Designing a minibinder against a Parabacteroides lipocalin domain

The target is a lipocalin/cytosolic fatty-acid binding domain-containing protein from Parabacteroides, possibly just one domain of it. The site spans several strands and their neighboring loops.

Target sequence: MNLKLTIFTYILLMNTSCIQRDIDKTTIKTIDIDKYMGKWFEIARIDHRFEHNLVGVTAQYTKLPNGKIQVINSGYWNDFSGDFKTAKGVAKITNASEPGKLKVSFFLWFYAEYNIMELDSKNYSYALIGSNTSEYLWILSRTPQLPEETIRLLLNKAEQRGYDISIVKRIKQKE

The starting binder has 81 residues and four helices: SEERAMALTKRFLARHGLDAEEFYDNALTAPWQYDDDDDDDEFAAVTSFFYDLLVNADDDDDDFDEEELEEALEKLLKFIR

Here is the predicted structure of the unmutated complex.
Amino acid sequence: MNLKLTIFTYILLMNTSCIQRDIDKTTIKTIDIDKYMGKWFEIARIDHRFEHNLVGVTAQYTKLPNGKIQVINSGYWNDFSGDFKTAKGVAKITNASEPGKLKVSFFLWFYAEYNIMELDSKNYSYALIGSNTSEYLWILSRTPQLPEETIRLLLNKAEQRGYDISIVKRIKQKE
Amino acid sequence: SEERAMALTKRFLARHGLDAEEFYDNALTAPWQYDDDDDDDEFAAVTSFFYDLLVNADDDDDDFDEEELEEALEKLLKFIR
């Protein structure tokens, strides 16, 4: 069996990795998508090859006239003196009854799940994001720093969902 | 419309001896490799074309130019090597 073919198939349905876990991917049940738009700083991630060695990672979400969402991810290679990288993609809500579950694509017609699993419902100041499998996890914040107590709370929630939080990497941000 | 574009992309890749999953795997790093170098206009044009397709993919009335898609795919192959 072609391992790369298997990886592609599982990105559409489920991921193939050396270690996959059963995880709770349930998303928030309500969201004001206009409040969710704007800039988010990546505070932590389970590392993966297309963000490998990136620091100062940010995401900019902008609603489009047709209801889709423009996604612009940015980051610096290795450190803040490194190359500035950007990626532009499109997200969409596929089921109105699951407004916290989106699909995102950066190239061609390959979509990955974007699951808003936790969200600060009062101030929209932090979010816990998952994708297709246990290999993908992000903590996002409106500010470049997030209090350690809040990070630990979000990591505890990820662990309760079945994620391996021992491999979560903290991401450097400018002050 | 996404299904048509994906089918054309898979046929294009097969004609070039490429597997769609291998191509996608190699393309995952393409946007992160790009910066403000002299080739920005060509890469930007290719990514803008695909971005526009993604924005309009669910619109039944939008057609895409198949020749233009193949041209964009050929240019993209240069950037994921």

All structures and binding effects here are computed predictions, with no experimental measurements behind them. Each round edits the incumbent, meaning the best design so far. Edited residues always belong to the binder, and the residues they touch belong to the target.

Round 1. What follows from changing Asp25 to Met, Thr29 to Glu and Gln33 to Val? In helix 2, Asp25 forms a salt bridge with target Arg49, which Thr29 grazes. Gln33, in the following loop, brushes Lys85.

Prediction: Binding is about the same, and the incumbent stays. The salt bridge disappears, and all three new side chains make only faint contact, suggesting that this bridge is dispensable.

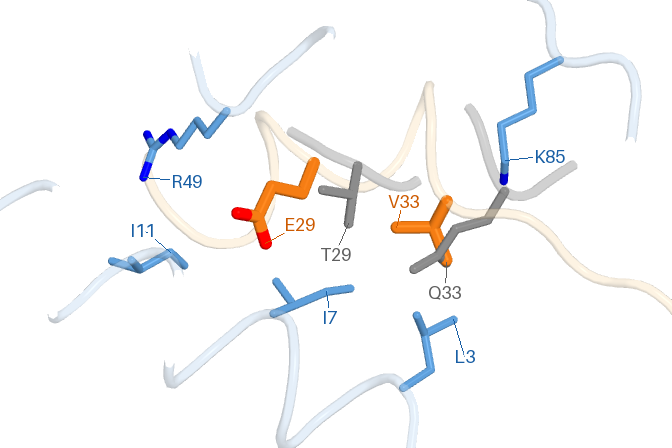
Thr29 to Glu and Gln33 to Val, with old side chains gray, new ones orange, and target residues, including Arg49 and Lys85, blue. Dashes in these pictures mark polar contacts in a single prediction; a bond that most other predictions lack is treated as absent in the text.

Round 2. How about Leu28 to Met, Pro31 to Met and Gln33 to Thr? Leu28, in helix 2, rests on target Phe50. In the loop, Pro31 skims Thr86, Ala87 and Phe107, and Gln33 brushes Lys85.

Prediction: The edits are expected to help, and they are kept. Met28 reaches both Phe50 and Phe106, Met31 settles against Phe107, and Thr33 makes a backbone hydrogen bond to Lys85. Flexible, nonpolar methionines may fit these aromatic rings more closely.

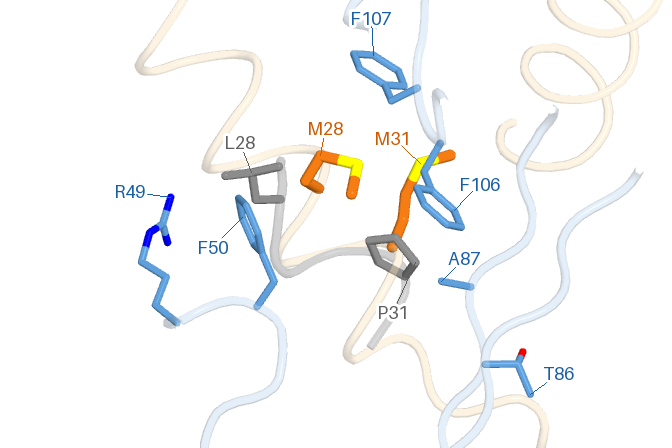
Leu28 to Met and Pro31 to Met, with target Phe50, Phe106 and Phe107.

Round 3. What do Glu21 to Met, Thr33 to Val and Leu69 to Phe bring? Thr33 has its backbone bond to target Lys85, while Glu21 in helix 2 and Leu69 in helix 4 lack lasting contacts.

Prediction: This design comes out ahead and becomes the incumbent. Val33 pairs backbone to backbone with target Thr86, as does binder Asp35 with target Phe84. Phe69 meets Leu108, and Met21 remains free. Valine favors extended backbones, which may help the loop lie along the target strand, though the new ring could also contribute.

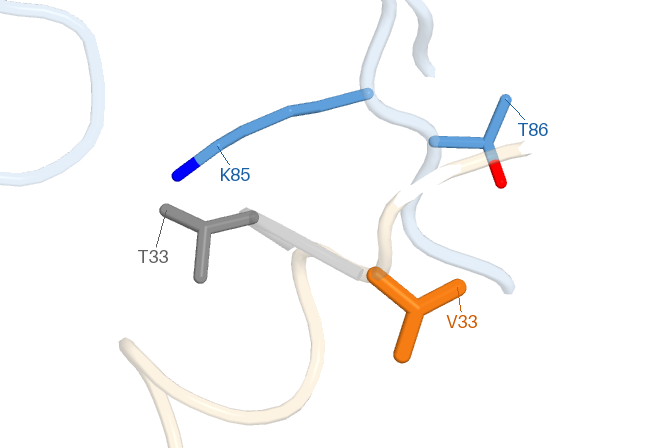
Thr33 to Val beside target Lys85 and Thr86.

Round 4. What happens with Glu2 to Asp, Leu54 to Ile and Ala57 to Leu? Glu2, in helix 1, touches target Trp109. Leu54, in helix 3, nestles against Val90 and Ser105 through Leu108, and loop residue Ala57 grazes Lys68 and Tyr111.

Prediction: The set is predicted to impair binding and is dropped. Asp2 bonds to Lys92, Trp109 and Tyr111, and the Leu57 backbone to Lys68, but Ile54 rests only on Val90 and Trp109. The binder shifts, and its Trp32 loses several strand contacts. Isoleucine's branching near the backbone may fit poorly here.

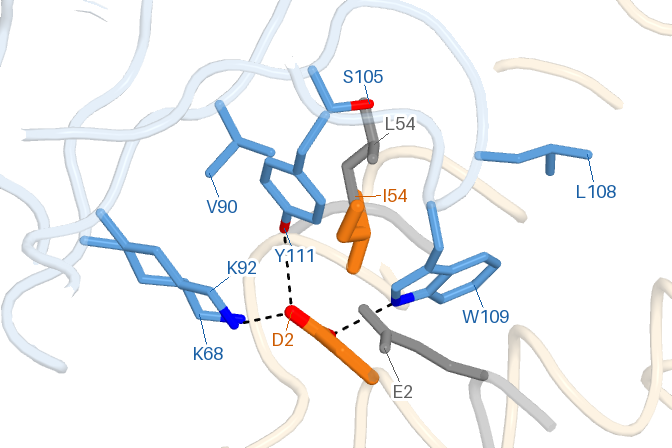
Leu54 to Ile and Glu2 to Asp, with target Val90, Lys92, Trp109 and Tyr111.

Round 5. How do Ala5 to Asn, Leu54 to Arg and Asp58 to His fare? Ala5, in helix 1, touches target Trp109, Leu54 occupies its largely nonpolar patch, and loop residue Asp58 pairs with Lys68 and Lys92.

Prediction: The variant comes out behind. Asn5 still meets Trp109, but His58 loses both salt bridges, Arg54 gives up Ser105, Phe106 and Leu108, and the binder shifts again. Both replacements hint that leucine suits position 54, although the lost charge pairs may matter too.

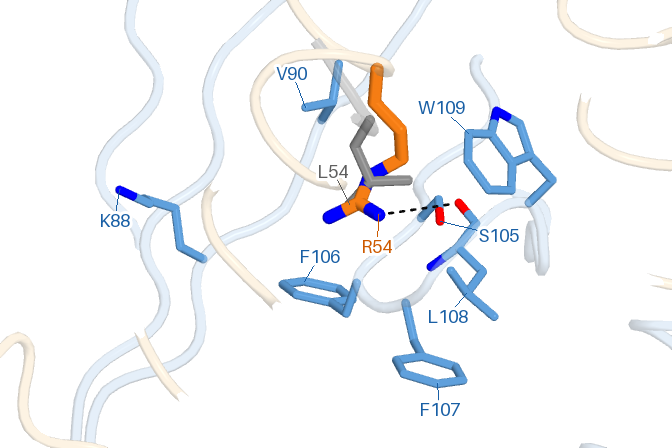
Leu54 to Arg among target Val90, Phe107, Leu108 and Trp109.

Round 6. What comes of Met6 to Arg and Tyr34 to Asn? Met6, in helix 1, lies against target Trp109, and loop residue Tyr34 against Asp83 and Lys85.

Prediction: Little changes, so the incumbent stands. Arg6 keeps the tryptophan contact, plausibly through its long carbon chain. Asn34 stays beside Asp83 and hydrogen bonds to Lys85, perhaps making up for the missing ring.

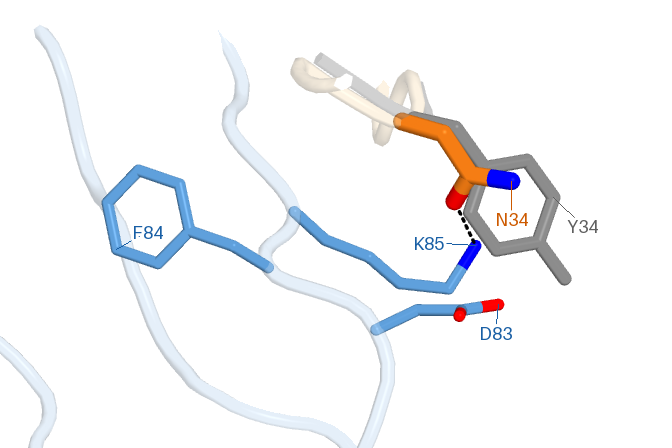
Tyr34 to Asn with target Asp83, Phe84 and Lys85.

Round 7. Within helix 2, what is the effect of Met21 to Glu, Tyr24 to Ala and Asp25 to Met? Met21 has no stable partner, Tyr24 touches target Phe110, and Asp25 pairs with Arg49.

Prediction: The two designs finish about level, and the edits are set aside. Glu21 stays free, Ala24 still reaches Phe110, and Met25 lies against Arg49 and Phe50. Nonpolar contact may offset the lost salt bridge.

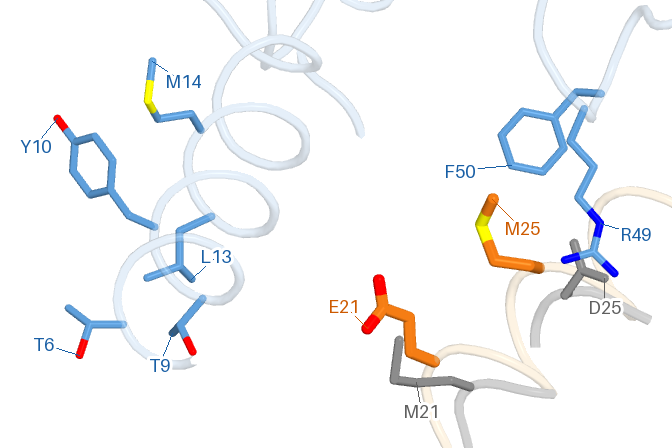
Asp25 to Met and Met21 to Glu, with target Tyr10, Met14, Arg49 and Phe50.

Round 8. What if Met6 to Arg, Asp25 to Met, Thr29 to Glu and Tyr34 to Asn come together? Met6 touches target Trp109, Asp25 pairs with Arg49, Thr29 skims Phe50, and Tyr34 lies along Asp83 and Lys85.

Prediction: The combination is predicted to improve binding and is carried forward. Glu29 takes over the Arg49 salt bridge, Met25 covers Arg49 and Phe50, and binder Asn26 adds a hydrogen bond to Arg49. Asn34 bonds to Lys85, while Arg6 only grazes Trp109. Each edit has appeared in a neutral round, so context probably matters: here helix 2 has both the charge pair and the nonpolar contact.

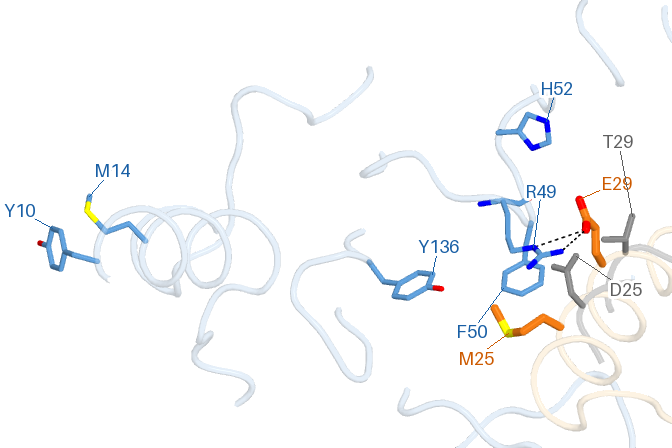
Asp25 to Met and Thr29 to Glu around target Arg49 and Phe50.

Round 9. Where do Ala27 to Ile, Val33 to Ile and Asn34 to Glu lead? Ala27, in helix 2, touches target Phe107. Val33 pairs with the Thr86 backbone, and Asn34 contacts Asp83 and Lys85.

Prediction: These edits are expected to hurt and are discarded. Ile27 retains Phe107, but Ile33 and Glu34 hardly reach the target, and the loop's backbone bonds to Phe84 and Thr86 vanish. Repulsion between Glu34 and target Asp83 could be part of the cause.

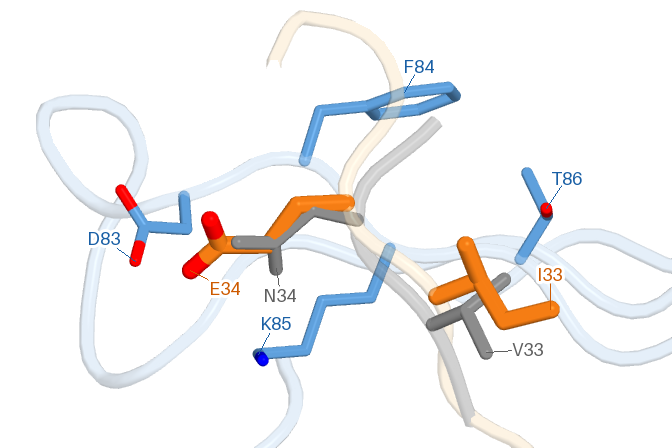
Asn34 to Glu and Val33 to Ile along target Asp83 through Thr86.

Round 10. What about Ala5 to Val, Asn34 to Tyr and Leu76 to Gln? Ala5 meets target Trp109, Asn34 contacts Asp83 and Lys85, and Leu76, in helix 4, leans on Phe107.

Prediction: This design comes out far behind. Val5 and Gln76 keep their partners, but Tyr34 has none, and the loop again loses its backbone pairing. Since earlier incumbents accommodate Tyr34, polar glutamine against Phe107 is a plausible culprit, though the edits cannot be separated.

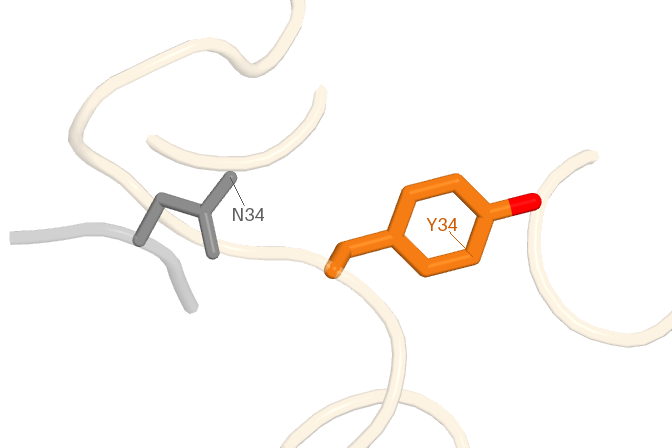
Asn34 to Tyr, with the old binder superimposed on the new pose.

Round 11. How does the binder take Met28 to Glu, Trp32 to Phe, Asn34 to Ser and Tyr51 to Arg? Met28 touches target Phe50, and Asn34 contacts Asp83 and Lys85. Loop residue Trp32 hydrogen bonds to the target's Phe50 backbone and lies among its Leu54, Asn73, Ser74 and Lys85 through Ala87. Tyr51, in helix 3, bonds to Gln70 and covers Lys88 through Val90.

Prediction: The edits are predicted to impair binding greatly. Phe32 lacks tryptophan's ring NH, losing that hydrogen bond along with Asn73 and Ser74. Arg51 brings positive charge near Lys88, and Glu28 and Ser34 make only glancing contact. Any of these could contribute.

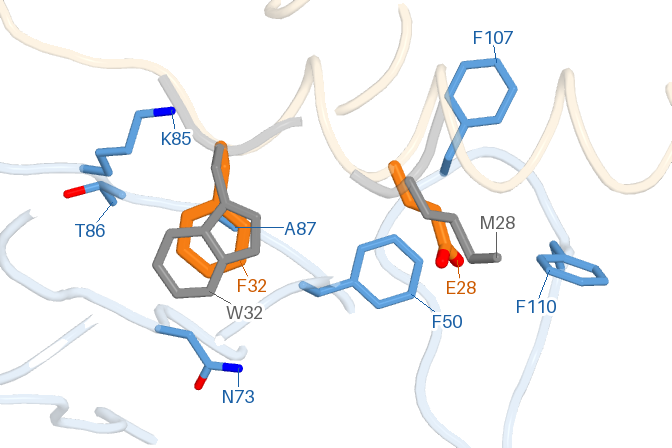
Trp32 to Phe and Met28 to Glu, with target Phe50, Asn73, Lys85 and Phe107.

Round 12. What results from Phe23 to Val in helix 2, Met31 to Arg in the loop and Phe50 to Trp in helix 3? All three old side chains touch target Phe107, and binder Phe50 also meets Leu108.

Prediction: The changes are expected to hurt badly, so the incumbent remains. Val23 and Trp50 both leave Phe107, with Trp50 now against Leu108 and Trp109. Arg31 lies against Ala87, Phe106 and Phe107. Opening the nonpolar enclosure around Phe107 while adding a charge is probably costly.

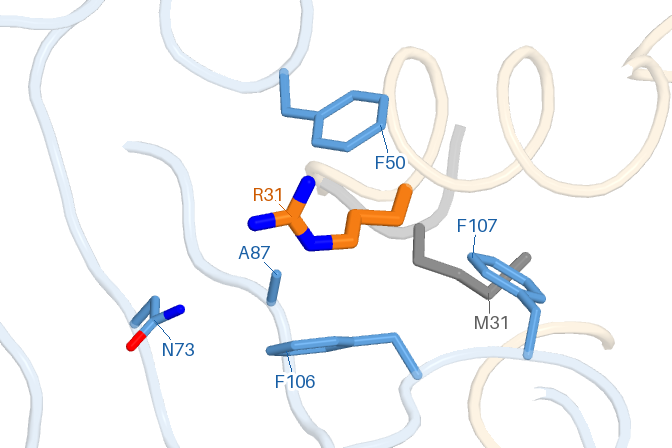
Met31 to Arg near target Ala87, Phe106 and Phe107.

Round 13. How do Tyr24 to Ala and Ala57 to Leu compare with the incumbent? Tyr24 currently touches target Phe107 and Phe110, and Ala57 touches Trp109.

Prediction: The pair comes out ahead and is kept. Ala24 retains Phe110, and Leu57 meets Leu108. Binder Arg6 and Thr9 gain contact with target Trp109, and binder Met28 with target Phe106. The aromatic loop may now sit more snugly, but neither edit brings a gain in its earlier combination, so the credit is uncertain.

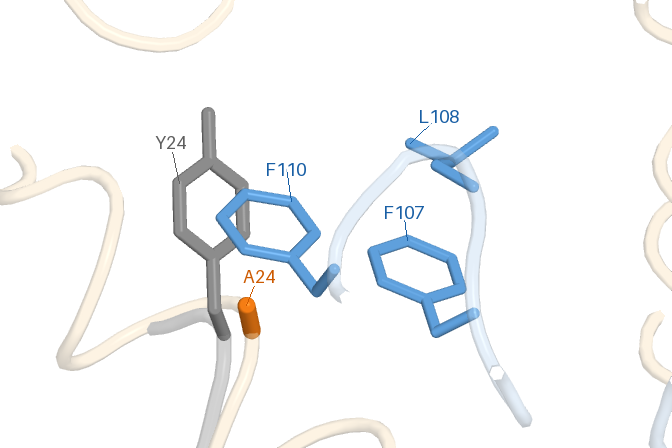
Tyr24 to Ala with target Phe107, Leu108 and Phe110.

Round 14. What do Ala5 to Val, Asp35 to Glu and Leu53 to Val do? Ala5 now only brushes target Trp109, loop residue Asp35 pairs with the Phe84 backbone, and Leu53, in helix 3, skims Leu108.

Prediction: They are predicted to improve binding, giving a new incumbent. Val5 presses against Leu108 and Trp109. Glu35 keeps the backbone pairing and adds a hydrogen bond to Thr86, while Val53 stays peripheral. Extra reach at positions 5 and 35 is a likely explanation.

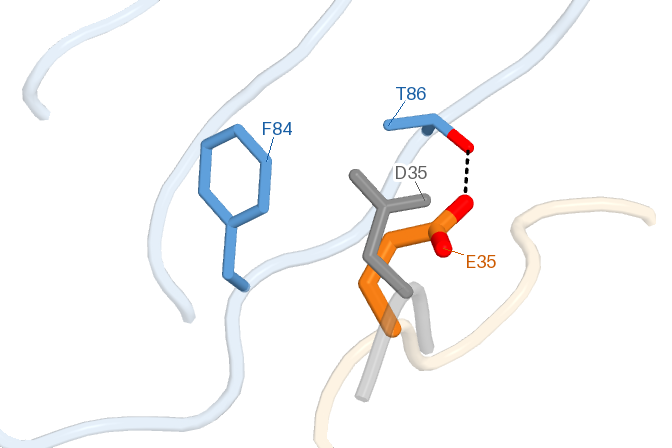
Asp35 to Glu beside target Phe84 and Thr86.

Round 15. What follows from Arg6 to Ser and Glu35 to Lys? Arg6 rests on target Trp109, and Glu35 engages Phe84 and Thr86.

Prediction: The variant comes out behind and is dropped. Ser6 still touches Trp109, and Lys35 keeps the backbone pairing but loses the Thr86 hydrogen bond. Binder Asn34 trades its bond with target Asp83 for one with Lys85. A positive charge may be less welcome along this lysine-rich strand, though the smaller Ser6 could share the blame.

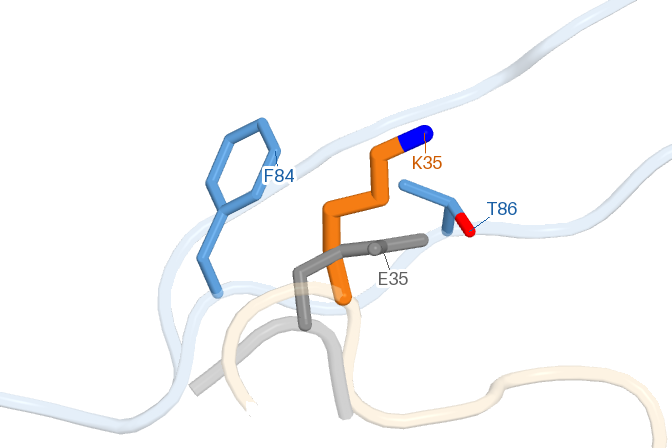
Glu35 to Lys beside target Phe84 and Thr86.

Round 16. What happens with Ala20 to Leu, Asp41 to Ala and Ala44 to Val? Ala20, in helix 2, grazes target Phe110, while the other two, in helix 3, have no lasting contacts.

Prediction: Binding is essentially unchanged, and the incumbent holds. Leu20 reaches Trp109 and Phe110, while Ala41 and Val44 stay clear. Binder Glu35 gains a salt bridge with target Lys88 but loses its Phe84 backbone bond, so gains and losses may cancel.

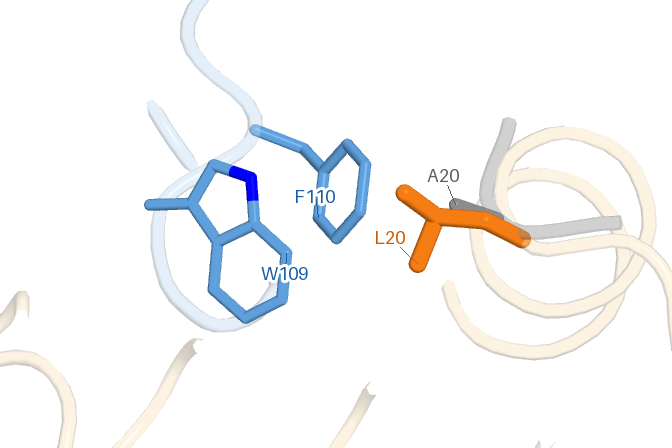
Ala20 to Leu with target Trp109 and Phe110.

Round 17. How does Ala20 to Leu fare alongside Asp19 to Pro? Ala20 skims target Phe110, and Asp19, in the preceding loop, has no regular partner.

Prediction: The result is about even, and neither edit is kept. Pro19 stays off the target, and Leu20 again meets Trp109 and Phe110. The contacts do not explain why this added packing brings no gain.

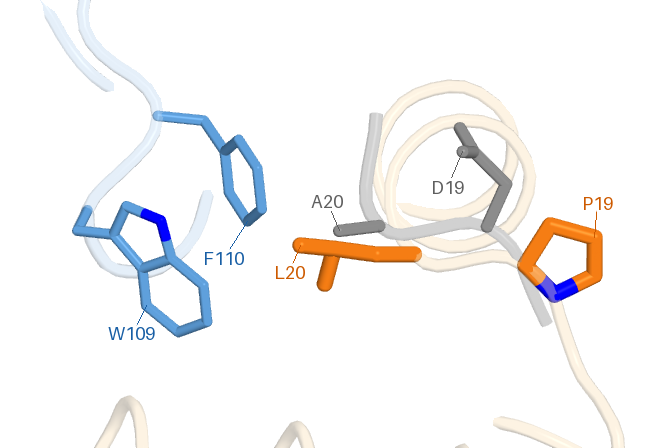
Ala20 to Leu and Asp19 to Pro, with target Trp109 and Phe110.

Round 18. What comes of Ala27 to Glu, Tyr51 to Ser and Phe69 to Leu? Ala27 touches target Phe107, Tyr51 bonds to Gln70 and lies against Lys88, and Phe69 meets Leu108.

Prediction: The set is expected to hurt severely and is discarded. The binder cannot be placed reliably, so its new contacts are unknown. A charge beside Phe107 and the removal of two aromatic rings are possible causes.

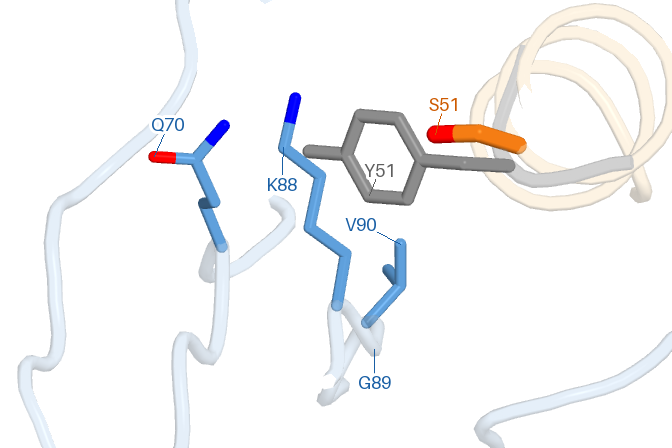
Tyr51 to Ser with target Gln70, Lys88, Gly89 and Val90.

The best design overall is the one from round 14, which accumulates the edits of rounds 2, 3, 8, 13 and 14. It comes out far ahead of the start in the prediction, with a confidently modelled interface.

Final sequence: SEERVRALTKRFLARHGLDAMEFAMNAMEAMWVNEDDDDDDEFAAVTSFFYDVLVNLDDDDDDFDEEEFEEALEKLLKFIR

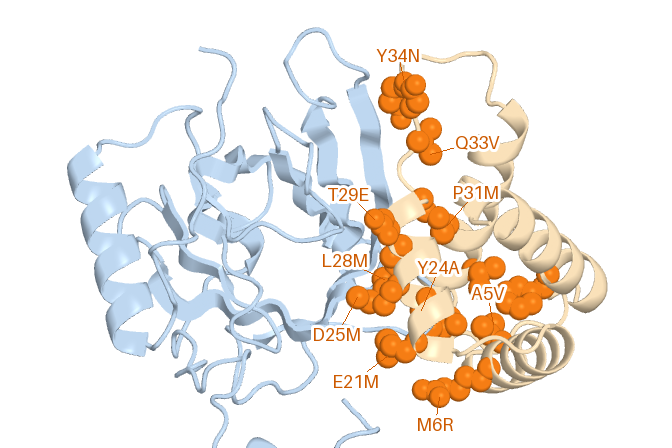
The whole final complex, with the target pale blue, the binder pale orange, and side chains that differ from the start as orange spheres.

The predictions favor a binder that wraps the target loop from Phe106 to Phe110 in nonpolar side chains. Binder Phe23, Ala27, Met28, Met31, Phe50 and Leu76 surround target Phe107, while binder Val5, Leu57 and Phe69 cover target Leu108 and Trp109. Binder Leu54 spans that loop and the strand at target Val90.

Along the strands, they favor large aromatics that can also hydrogen bond, as binder Trp32 and Tyr51 do, and a loop whose Val33 and Glu35 pair with the backbone of target Thr86 and Phe84. Acidic binder residues at 29 and 58 complement target Arg49 and Lys68, with binder Met25 covering target Arg49 and Phe50.

The warnings all come from combined edits, so they are tentative. The predictions argue against charged or polar side chains around target Phe107, positive charges at binder positions 35 and 51, smaller residues in place of binder Trp32 or Tyr51, replacement of binder Leu54, and changes that peel the binder's loop away from the target strand.